Target, the 16S rRNA methyltransferase RsmG from Mycoplasmopsis cynos: MTRPRNKLVIYEPIQKRVNFLNLVVHELNLNDYVEVIRTRAEEVKEKNLFDIVTARAVASIKELLMSSFHLVKLNGSMLLLKSTKFQEELNQAREILKLLKTEIKIIDMQNDFKHRNNKIIKIKKLRSTPLQFPFSWKEIKLINRKEQNVKN

Starting binder, a 72-residue minibinder: MTDEEFEEAKKKIYSLSDNGGLPTAFQLLYMVRAFSKSSKKLKIPLVPLYYKDDDYDEEEIAAFAEWIVNEQ

The site spanned the target's strands around Leu8, Ile10, Ile52 and Thr54. The binder's single strand lay along these, its first two helices met the target helix bearing Phe20 and Val24, and its third covered target Leu79, Leu81 and Ile120. All structures and binding outcomes here were computed, not measured. Each mutant was made from and compared with the reference, the best design so far.

## Mutant 1

Val32Pro + Lys41Leu changed a second-helix valine resting on target Leu30 and a loop lysine grazing target Asn6. The predicted effect was strongly negative, and no reliable pose emerged. Proline lacks the amide hydrogen a helix needs and may have distorted the fold, though neither edit was tested alone.

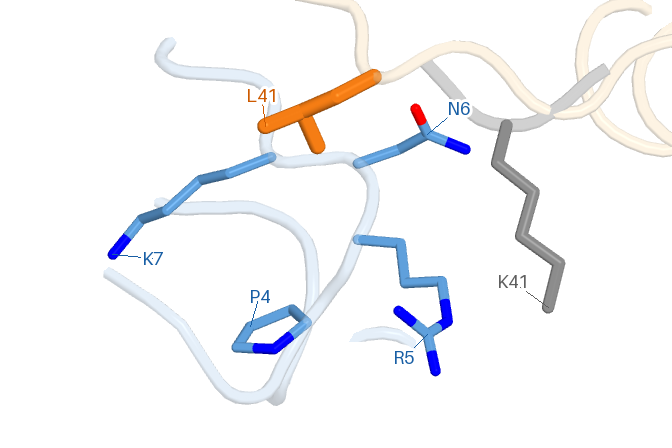
Lys41Leu, overlaid on the earlier pose near target Arg5, Asn6 and Lys7, with the old side chain gray, the new one orange and target residues blue. In every panel, a dashed line is a polar contact in that particular model; the discussion ignores those that don't recur across predictions.

## Mutant 2

Asp18Asn + Pro45Gly + Leu49Glu altered a loop aspartate and a strand proline, both barely in contact, and a strand leucine lying on target Thr54 and Ala55. The mutant was predicted to boost binding greatly and became the reference.

The pose shifted. Gly45 formed backbone hydrogen bonds with target Ile52 and Thr54, Glu49 made a salt bridge with target Arg56, and Asn18 had no steady partner. Replacing proline frees a backbone amide and plausibly allowed better strand pairing, but the edits share the credit.

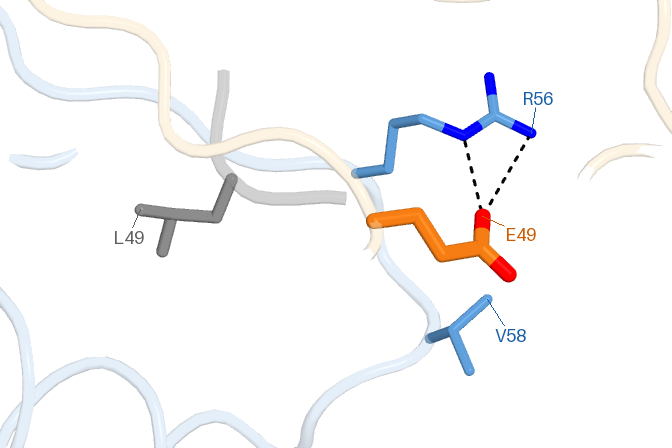
Leu49Glu near target Arg56 and Val58, with the old binder overlaid on the new pose.

## Mutant 3

Pro48Ala + Tyr50Gly replaced a strand proline packed against target Ile10, Tyr11 and Glu12, and a loop tyrosine touching target Pro13 and Ala41. It outperformed the reference in silico and took its place, carrying forward the edits of mutant 2. Ala48 paired its backbone with target Tyr11, while Gly50 only brushed target Val58. Better strand pairing may have outweighed the lost side-chain packing.

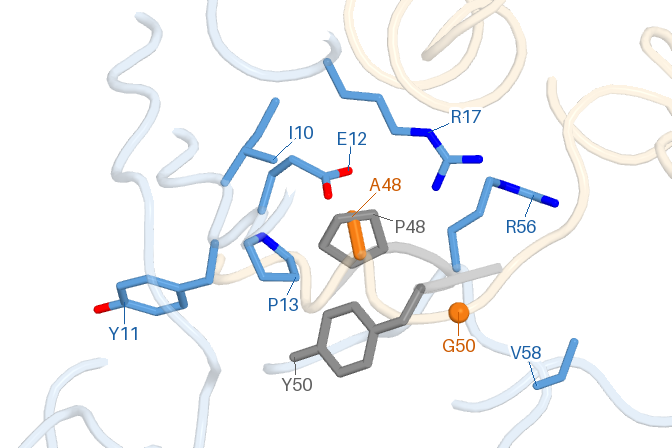
Pro48Ala + Tyr50Gly near target Ile10, Tyr11, Pro13 and Val58.

## Mutant 4

Pro23Glu + Lys40Arg changed a second-helix proline grazing target Arg56 and a loop lysine with a backbone hydrogen bond to target Asn6. The modelled interaction got weaker. Both positions kept their contacts, so the cause was unclear, although salt bridges to target Glu27 and Arg17 disappeared elsewhere.

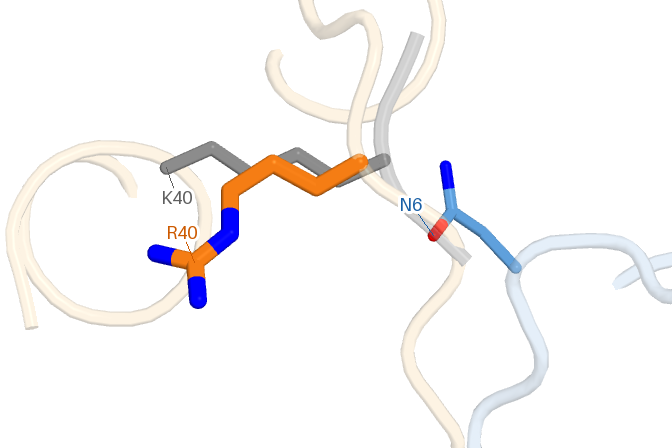
Lys40Arg beside target Asn6.

## Mutant 5

Leu42Ala + Ile44Pro + Gln72Glu altered two strand residues whose backbones paired with target Lys7, and the terminal glutamine on target Ile52. The combination was predicted to be harmful. Both pairings with Lys7 vanished, and Glu72 left Ile52. Proline cannot donate a backbone hydrogen bond, so it probably frayed this end of the strand.

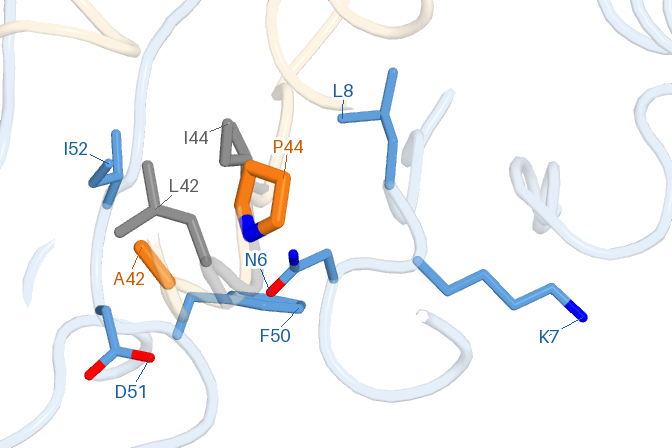
Ile44Pro + Leu42Ala near target Asn6, Lys7, Leu8 and Asp51.

## Mutant 6

Ile13Val + Met31Leu + Leu46Ile exchanged hydrophobic residues: binder Ile13 touched target Val24 and Leu28, Met31 touched target Leu8, and Leu46 touched target Ile10, Thr54 and Ala55. Predicted binding hardly changed, and the reference stayed. Val13 retained Val24, Leu31 retained Leu8, and Ile46 packed on Leu8 and Ile10 with its backbone pairing intact. Similar chemistry apparently sufficed.

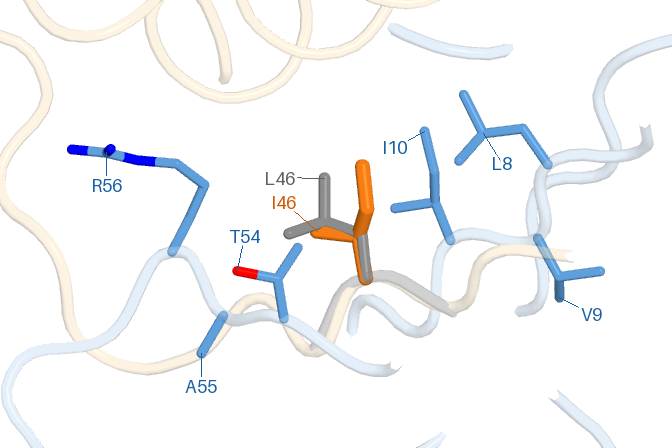
Leu46Ile among target Leu8, Ile10, Thr54 and Ala55.

## Mutant 7

Phe35Met + Tyr51Val + Trp67Tyr replaced three aromatics. Binder Phe35 covered target Asn6 to Leu8 and Tyr33, Tyr51 lay on target Arg17 and Arg56, and Trp67 sat on target Leu79, Ile107, Met109 and Ile120. Together the edits were predicted to be harmless but no improvement. Met35 and Val51 touched less, while Tyr67 lost only Met109, suggesting that a smaller ring could serve this hydrophobic patch.

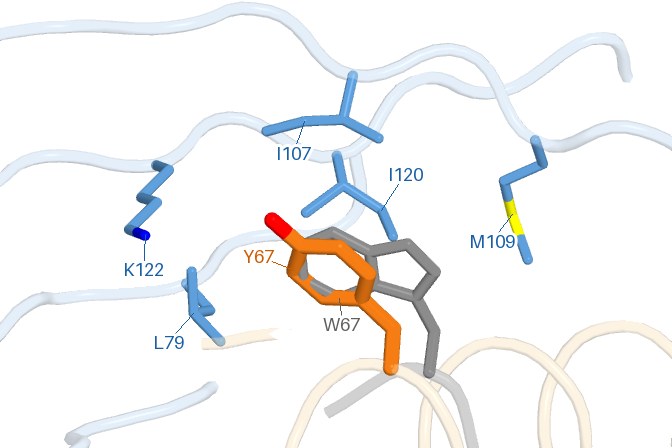
Trp67Tyr against target Leu79, Ile107, Met109 and Ile120.

## Mutant 8

Ser38Tyr + Leu46Ile changed a loop serine grazing target Asn6 and, again, the strand leucine on target Ile10, Thr54 and Ala55. This pair underperformed in silico. Tyr38 gained no contact, Ile46 behaved as in mutant 6, and the second helix lost some packing. Since Ile46 had been tolerated before, suspicion fell on the bulky tyrosine, without proof.

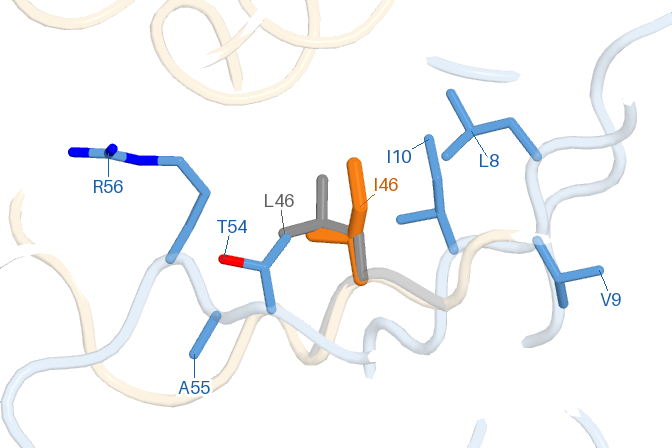
Leu46Ile near target Leu8, Val9, Ile10 and Thr54.

## Mutant 9

Leu22Tyr + Leu28Val + Phe35Asn edited the second helix, where Leu22 grazed target Phe20, Leu28 packed on target Leu8, Ile10 and Val34, and Phe35 covered target Leu8 and Tyr33. The predicted effect was negative. Tyr22 packed on Phe20 and Val28 kept its partners, but Asn35 lost nearly all contact. A small polar side chain probably could not supply the cover that methionine partly had.

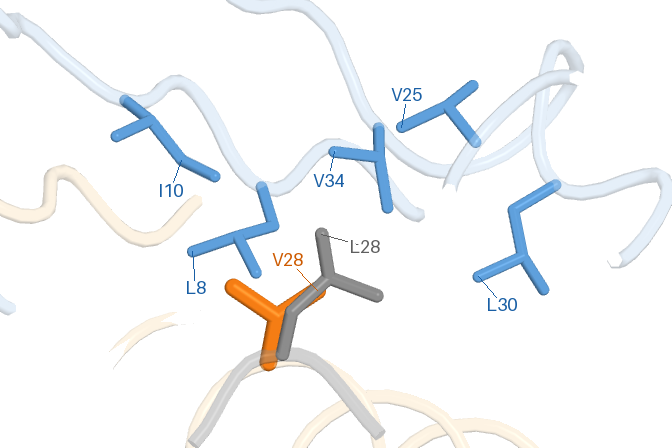
Leu28Val facing target Leu8, Ile10 and Val34.

## Mutant 10

Ile13Gln + Gly50Trp + Trp67Glu changed the first-helix isoleucine on target Val24 and Leu28, the loop glycine near target Val58, and the third-helix tryptophan on the patch around target Leu79. The modelled interaction became much weaker. Gln13 lost Val24, Glu67 lost Leu79 and Met109, and Trp50 hydrogen-bonded to target Glu12. Polar groups on two hydrophobic surfaces were a likely cause.

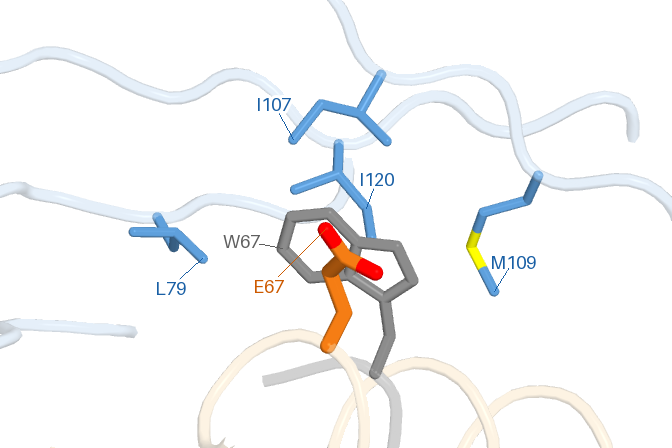
Trp67Glu near target Leu79, Ile107, Met109 and Ile120.

## Mutant 11

Ile13Arg + Tyr51Arg + Gln72Tyr replaced the same isoleucine, the loop tyrosine on target Arg17 and Arg56, and the glutamine on target Ile52. The mutant was predicted to diminish binding sharply. Arg13 left its hydrophobic partners and Arg51 kept only a backbone hydrogen bond, although Tyr72 added target Ser77, Leu79 and Lys122. Lost packing and a positive charge near target arginines may both have contributed.

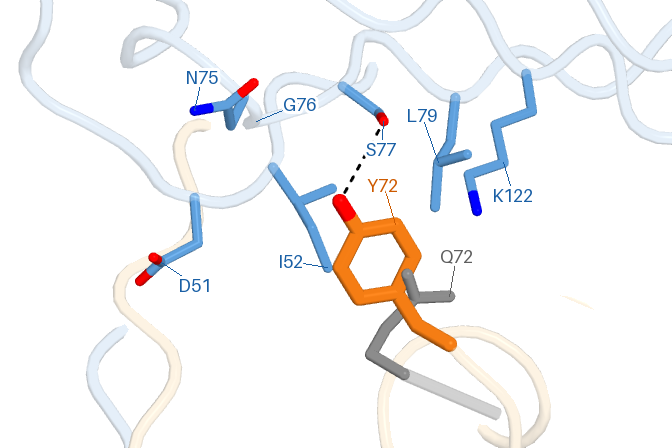
Gln72Tyr near target Ile52, Ser77, Leu79 and Lys122.

## Mutant 12

Gln27Tyr + Glu60Arg + Gln72Tyr altered a second-helix glutamine hydrogen-bonded to target Arg56, a third-helix glutamate touching target Leu81 and Asn118, and the terminal glutamine on target Ile52. It underperformed in silico. Tyr27 traded the hydrogen bond for packing, Arg60 kept its partners, and Tyr72 again spread out. The contacts offered little explanation, though reversing a charge near target Lys114 may have been unfavorable.

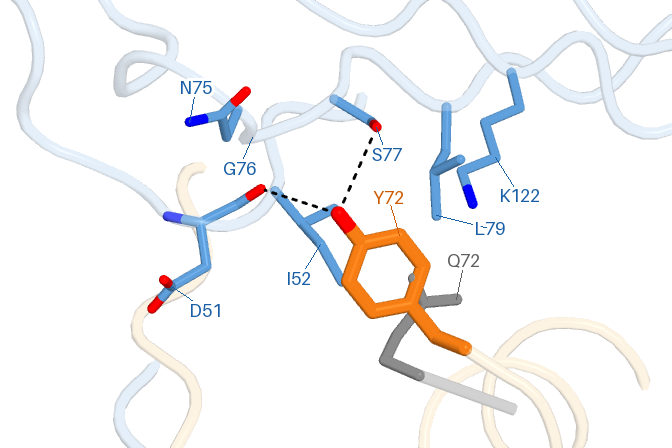
Gln72Tyr beside target Asp51, Ile52, Ser77 and Lys122.

## Mutant 13

Leu16Ala + Val47Leu + Tyr51His changed a first-helix leucine spanning target Phe20, Leu23, Val24 and Glu27, a strand valine on target Ala41 and Ala55, and the tyrosine on target Arg17 and Arg56. The edits were predicted to be harmful. Leu47 added target Tyr11 and Val53, but His51 lost Arg17 and Ala16 reached only Phe20. Uncovering the target helix was a plausible cost.

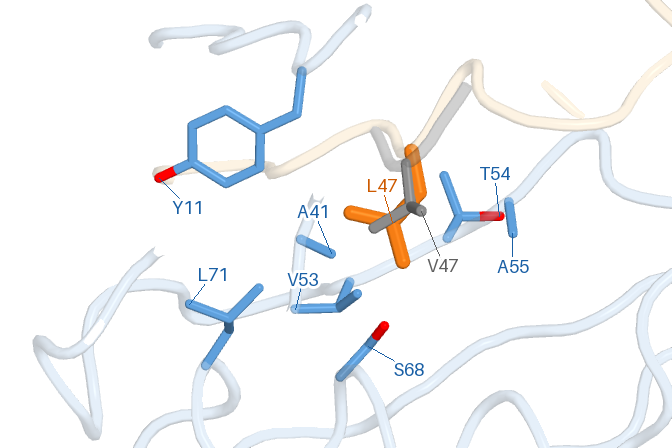
Val47Leu among target Tyr11, Ala41, Val53 and Ala55.

## Mutant 14

Gln27Ser + Leu28Ala shortened the binder residues that hydrogen-bonded to target Arg56 and packed on target Leu8, Ile10 and Val34. The predicted effect was neutral, leaving the reference in place. Both new side chains barely reached the target, so the original contacts seemed dispensable.

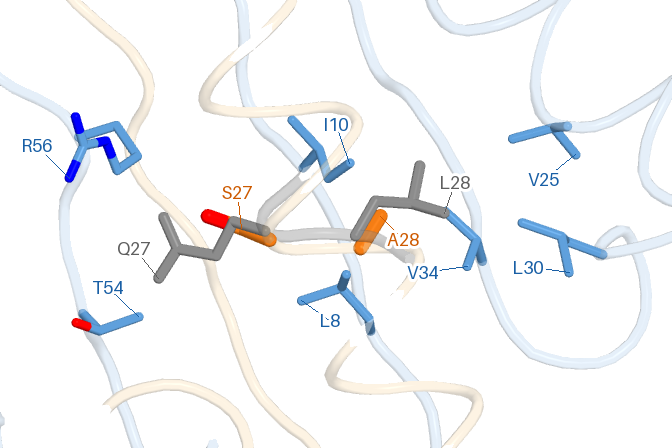
Leu28Ala + Gln27Ser near target Leu8, Ile10, Val34 and Arg56.

## Mutant 15

Ala9Asn + Gln72Asn changed a first-helix alanine on target Leu28 and the glutamine on target Ile52. The modelled interaction stayed about as strong, and neither edit was kept. Both contacts survived, and Asn72 added a hydrogen bond to target Lys122. These peripheral positions apparently accepted small polar groups.

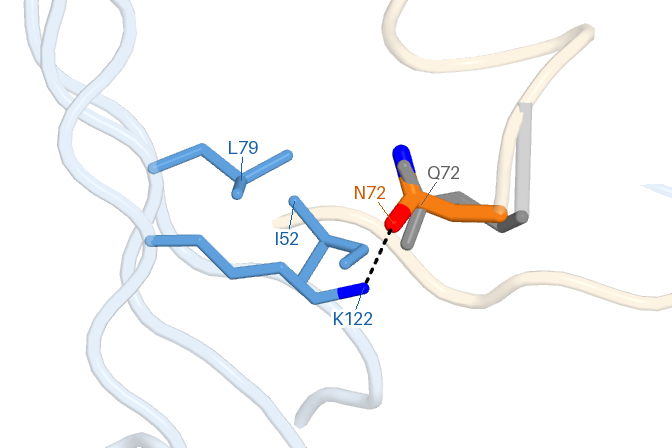
Gln72Asn near target Ile52, Leu79 and Lys122.

## Mutant 16

Gly20Ser + Val47Ile enlarged a loop glycine grazing target Arg17 and Phe20, and the strand valine on target Ala41 and Ala55. The mutant merely matched the reference in silico. Ser20 touched target Lys16, and Ile47 added target Val53 and Ser68 while staying paired. There seemed to be room for extra bulk, but no reward.

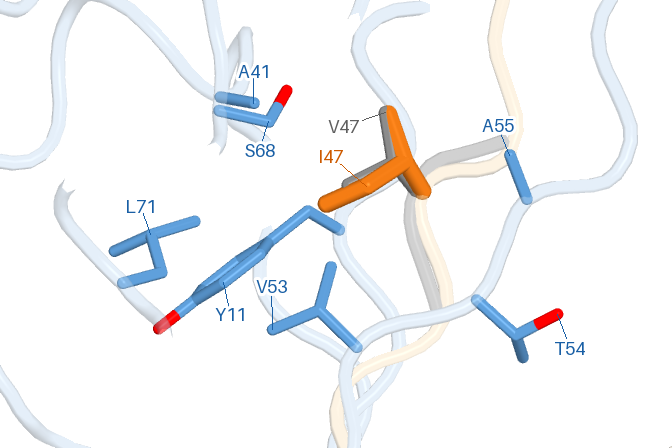
Val47Ile among target Ala41, Val53, Ala55 and Ser68.

## Mutant 17

Gly20Ala + Lys41Arg + Gln72Asn altered that glycine, the loop lysine skirting target Arg5, Asn6 and Asp51, and the glutamine on target Ile52. The set was predicted to be neither helpful nor harmful and was not kept. Ala20 met target Lys16, Arg41 stayed marginal, and Asn72 again bonded to target Lys122, consistent with mild changes at the rim.

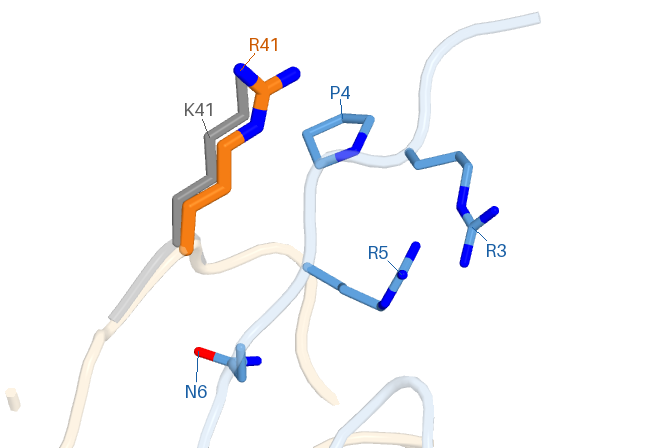
Lys41Arg near target Arg5 and Asn6.

## Mutant 18

Pro23Tyr + Ala25Phe + Gln27Trp put aromatics into the second helix, where Pro23 grazed target Arg56, Ala25 touched target Phe20, and Gln27 bonded to Arg56. The predicted effect was strongly negative. Tyr23 packed on Arg56, Phe25 added target Val24, and Trp27 met target Thr54, but the first helix lost contacts with target Phe20 and Leu28. The rings may have crowded it aside.

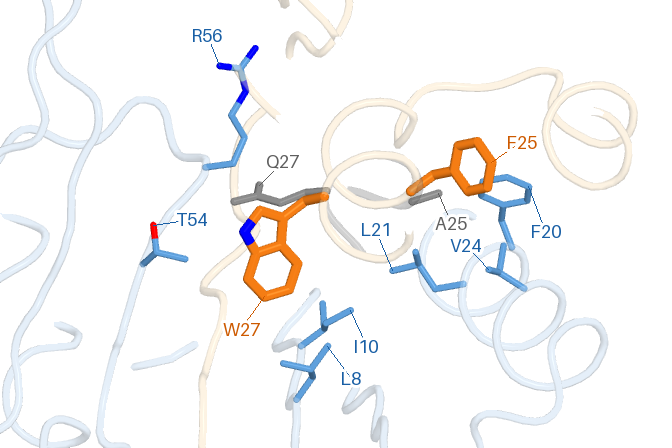
Ala25Phe + Gln27Trp near target Phe20, Val24, Thr54 and Arg56.

## Mutant 19

Lys43Glu + Leu46Phe + Glu60Pro changed a strand lysine touching target Phe50 and Asp51, the leucine on target Ile10, Thr54 and Ala55, and the glutamate on target Leu81 and Asn118. The modelled interaction weakened. Glu43 gained a salt bridge with target Lys73 but sat near the like-charged Asp51, Phe46 added target Arg56, and Pro60 lost the hydrogen bond to Asn118. Repulsion or a disturbed third helix could have been responsible.

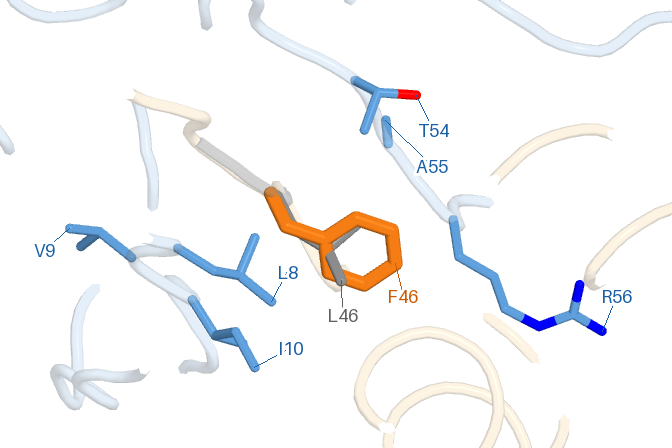
Leu46Phe near target Ile10, Thr54, Ala55 and Arg56.

## The resulting design

The best design was mutant 3, carrying Asp18Asn + Pro45Gly + Pro48Ala + Leu49Glu + Tyr50Gly. Its interface was confidently modelled, with Glu49 now bridging to target Arg40, and it far outperformed the start in silico.

Final sequence: MTDEEFEEAKKKIYSLSNNGGLPTAFQLLYMVRAFSKSSKKLKIGLVAEGYKDDDYDEEEIAAFAEWIVNEQ

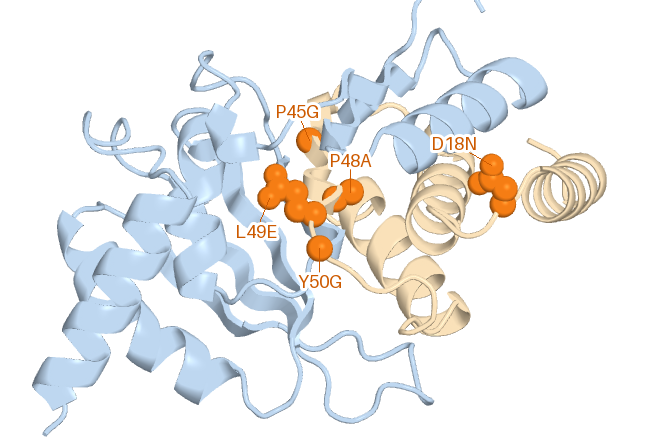
The final complex, with the target pale blue, the binder pale orange and side chains that differ from the start as orange spheres.

Above all, the predictions favored a proline-free binder strand from position 42 to 49, pairing with target Lys7 to Tyr11 on one side and Asp51 to Arg56 on the other. Both gains removed a proline there, albeit alongside other edits. The best strand had small residues at 45 and 48, aliphatic ones at 44, 46 and 47, and glutamate at 49.

Around it, the predictions favored hydrophobic side chains at binder positions 13 and 16 for the target's Val24 helix, a large nonpolar one at 35, and aromatics at 64 and 67 for the patch around target Leu79 and Ile120. Small residues were tolerated at binder positions 20, 27 and 28. The changes to avoid, each inferred from combined edits, were new prolines in the strand or helices, polar groups at 13, 35 or 67, positive charge at 51 or 60, and clustered large rings in the second helix.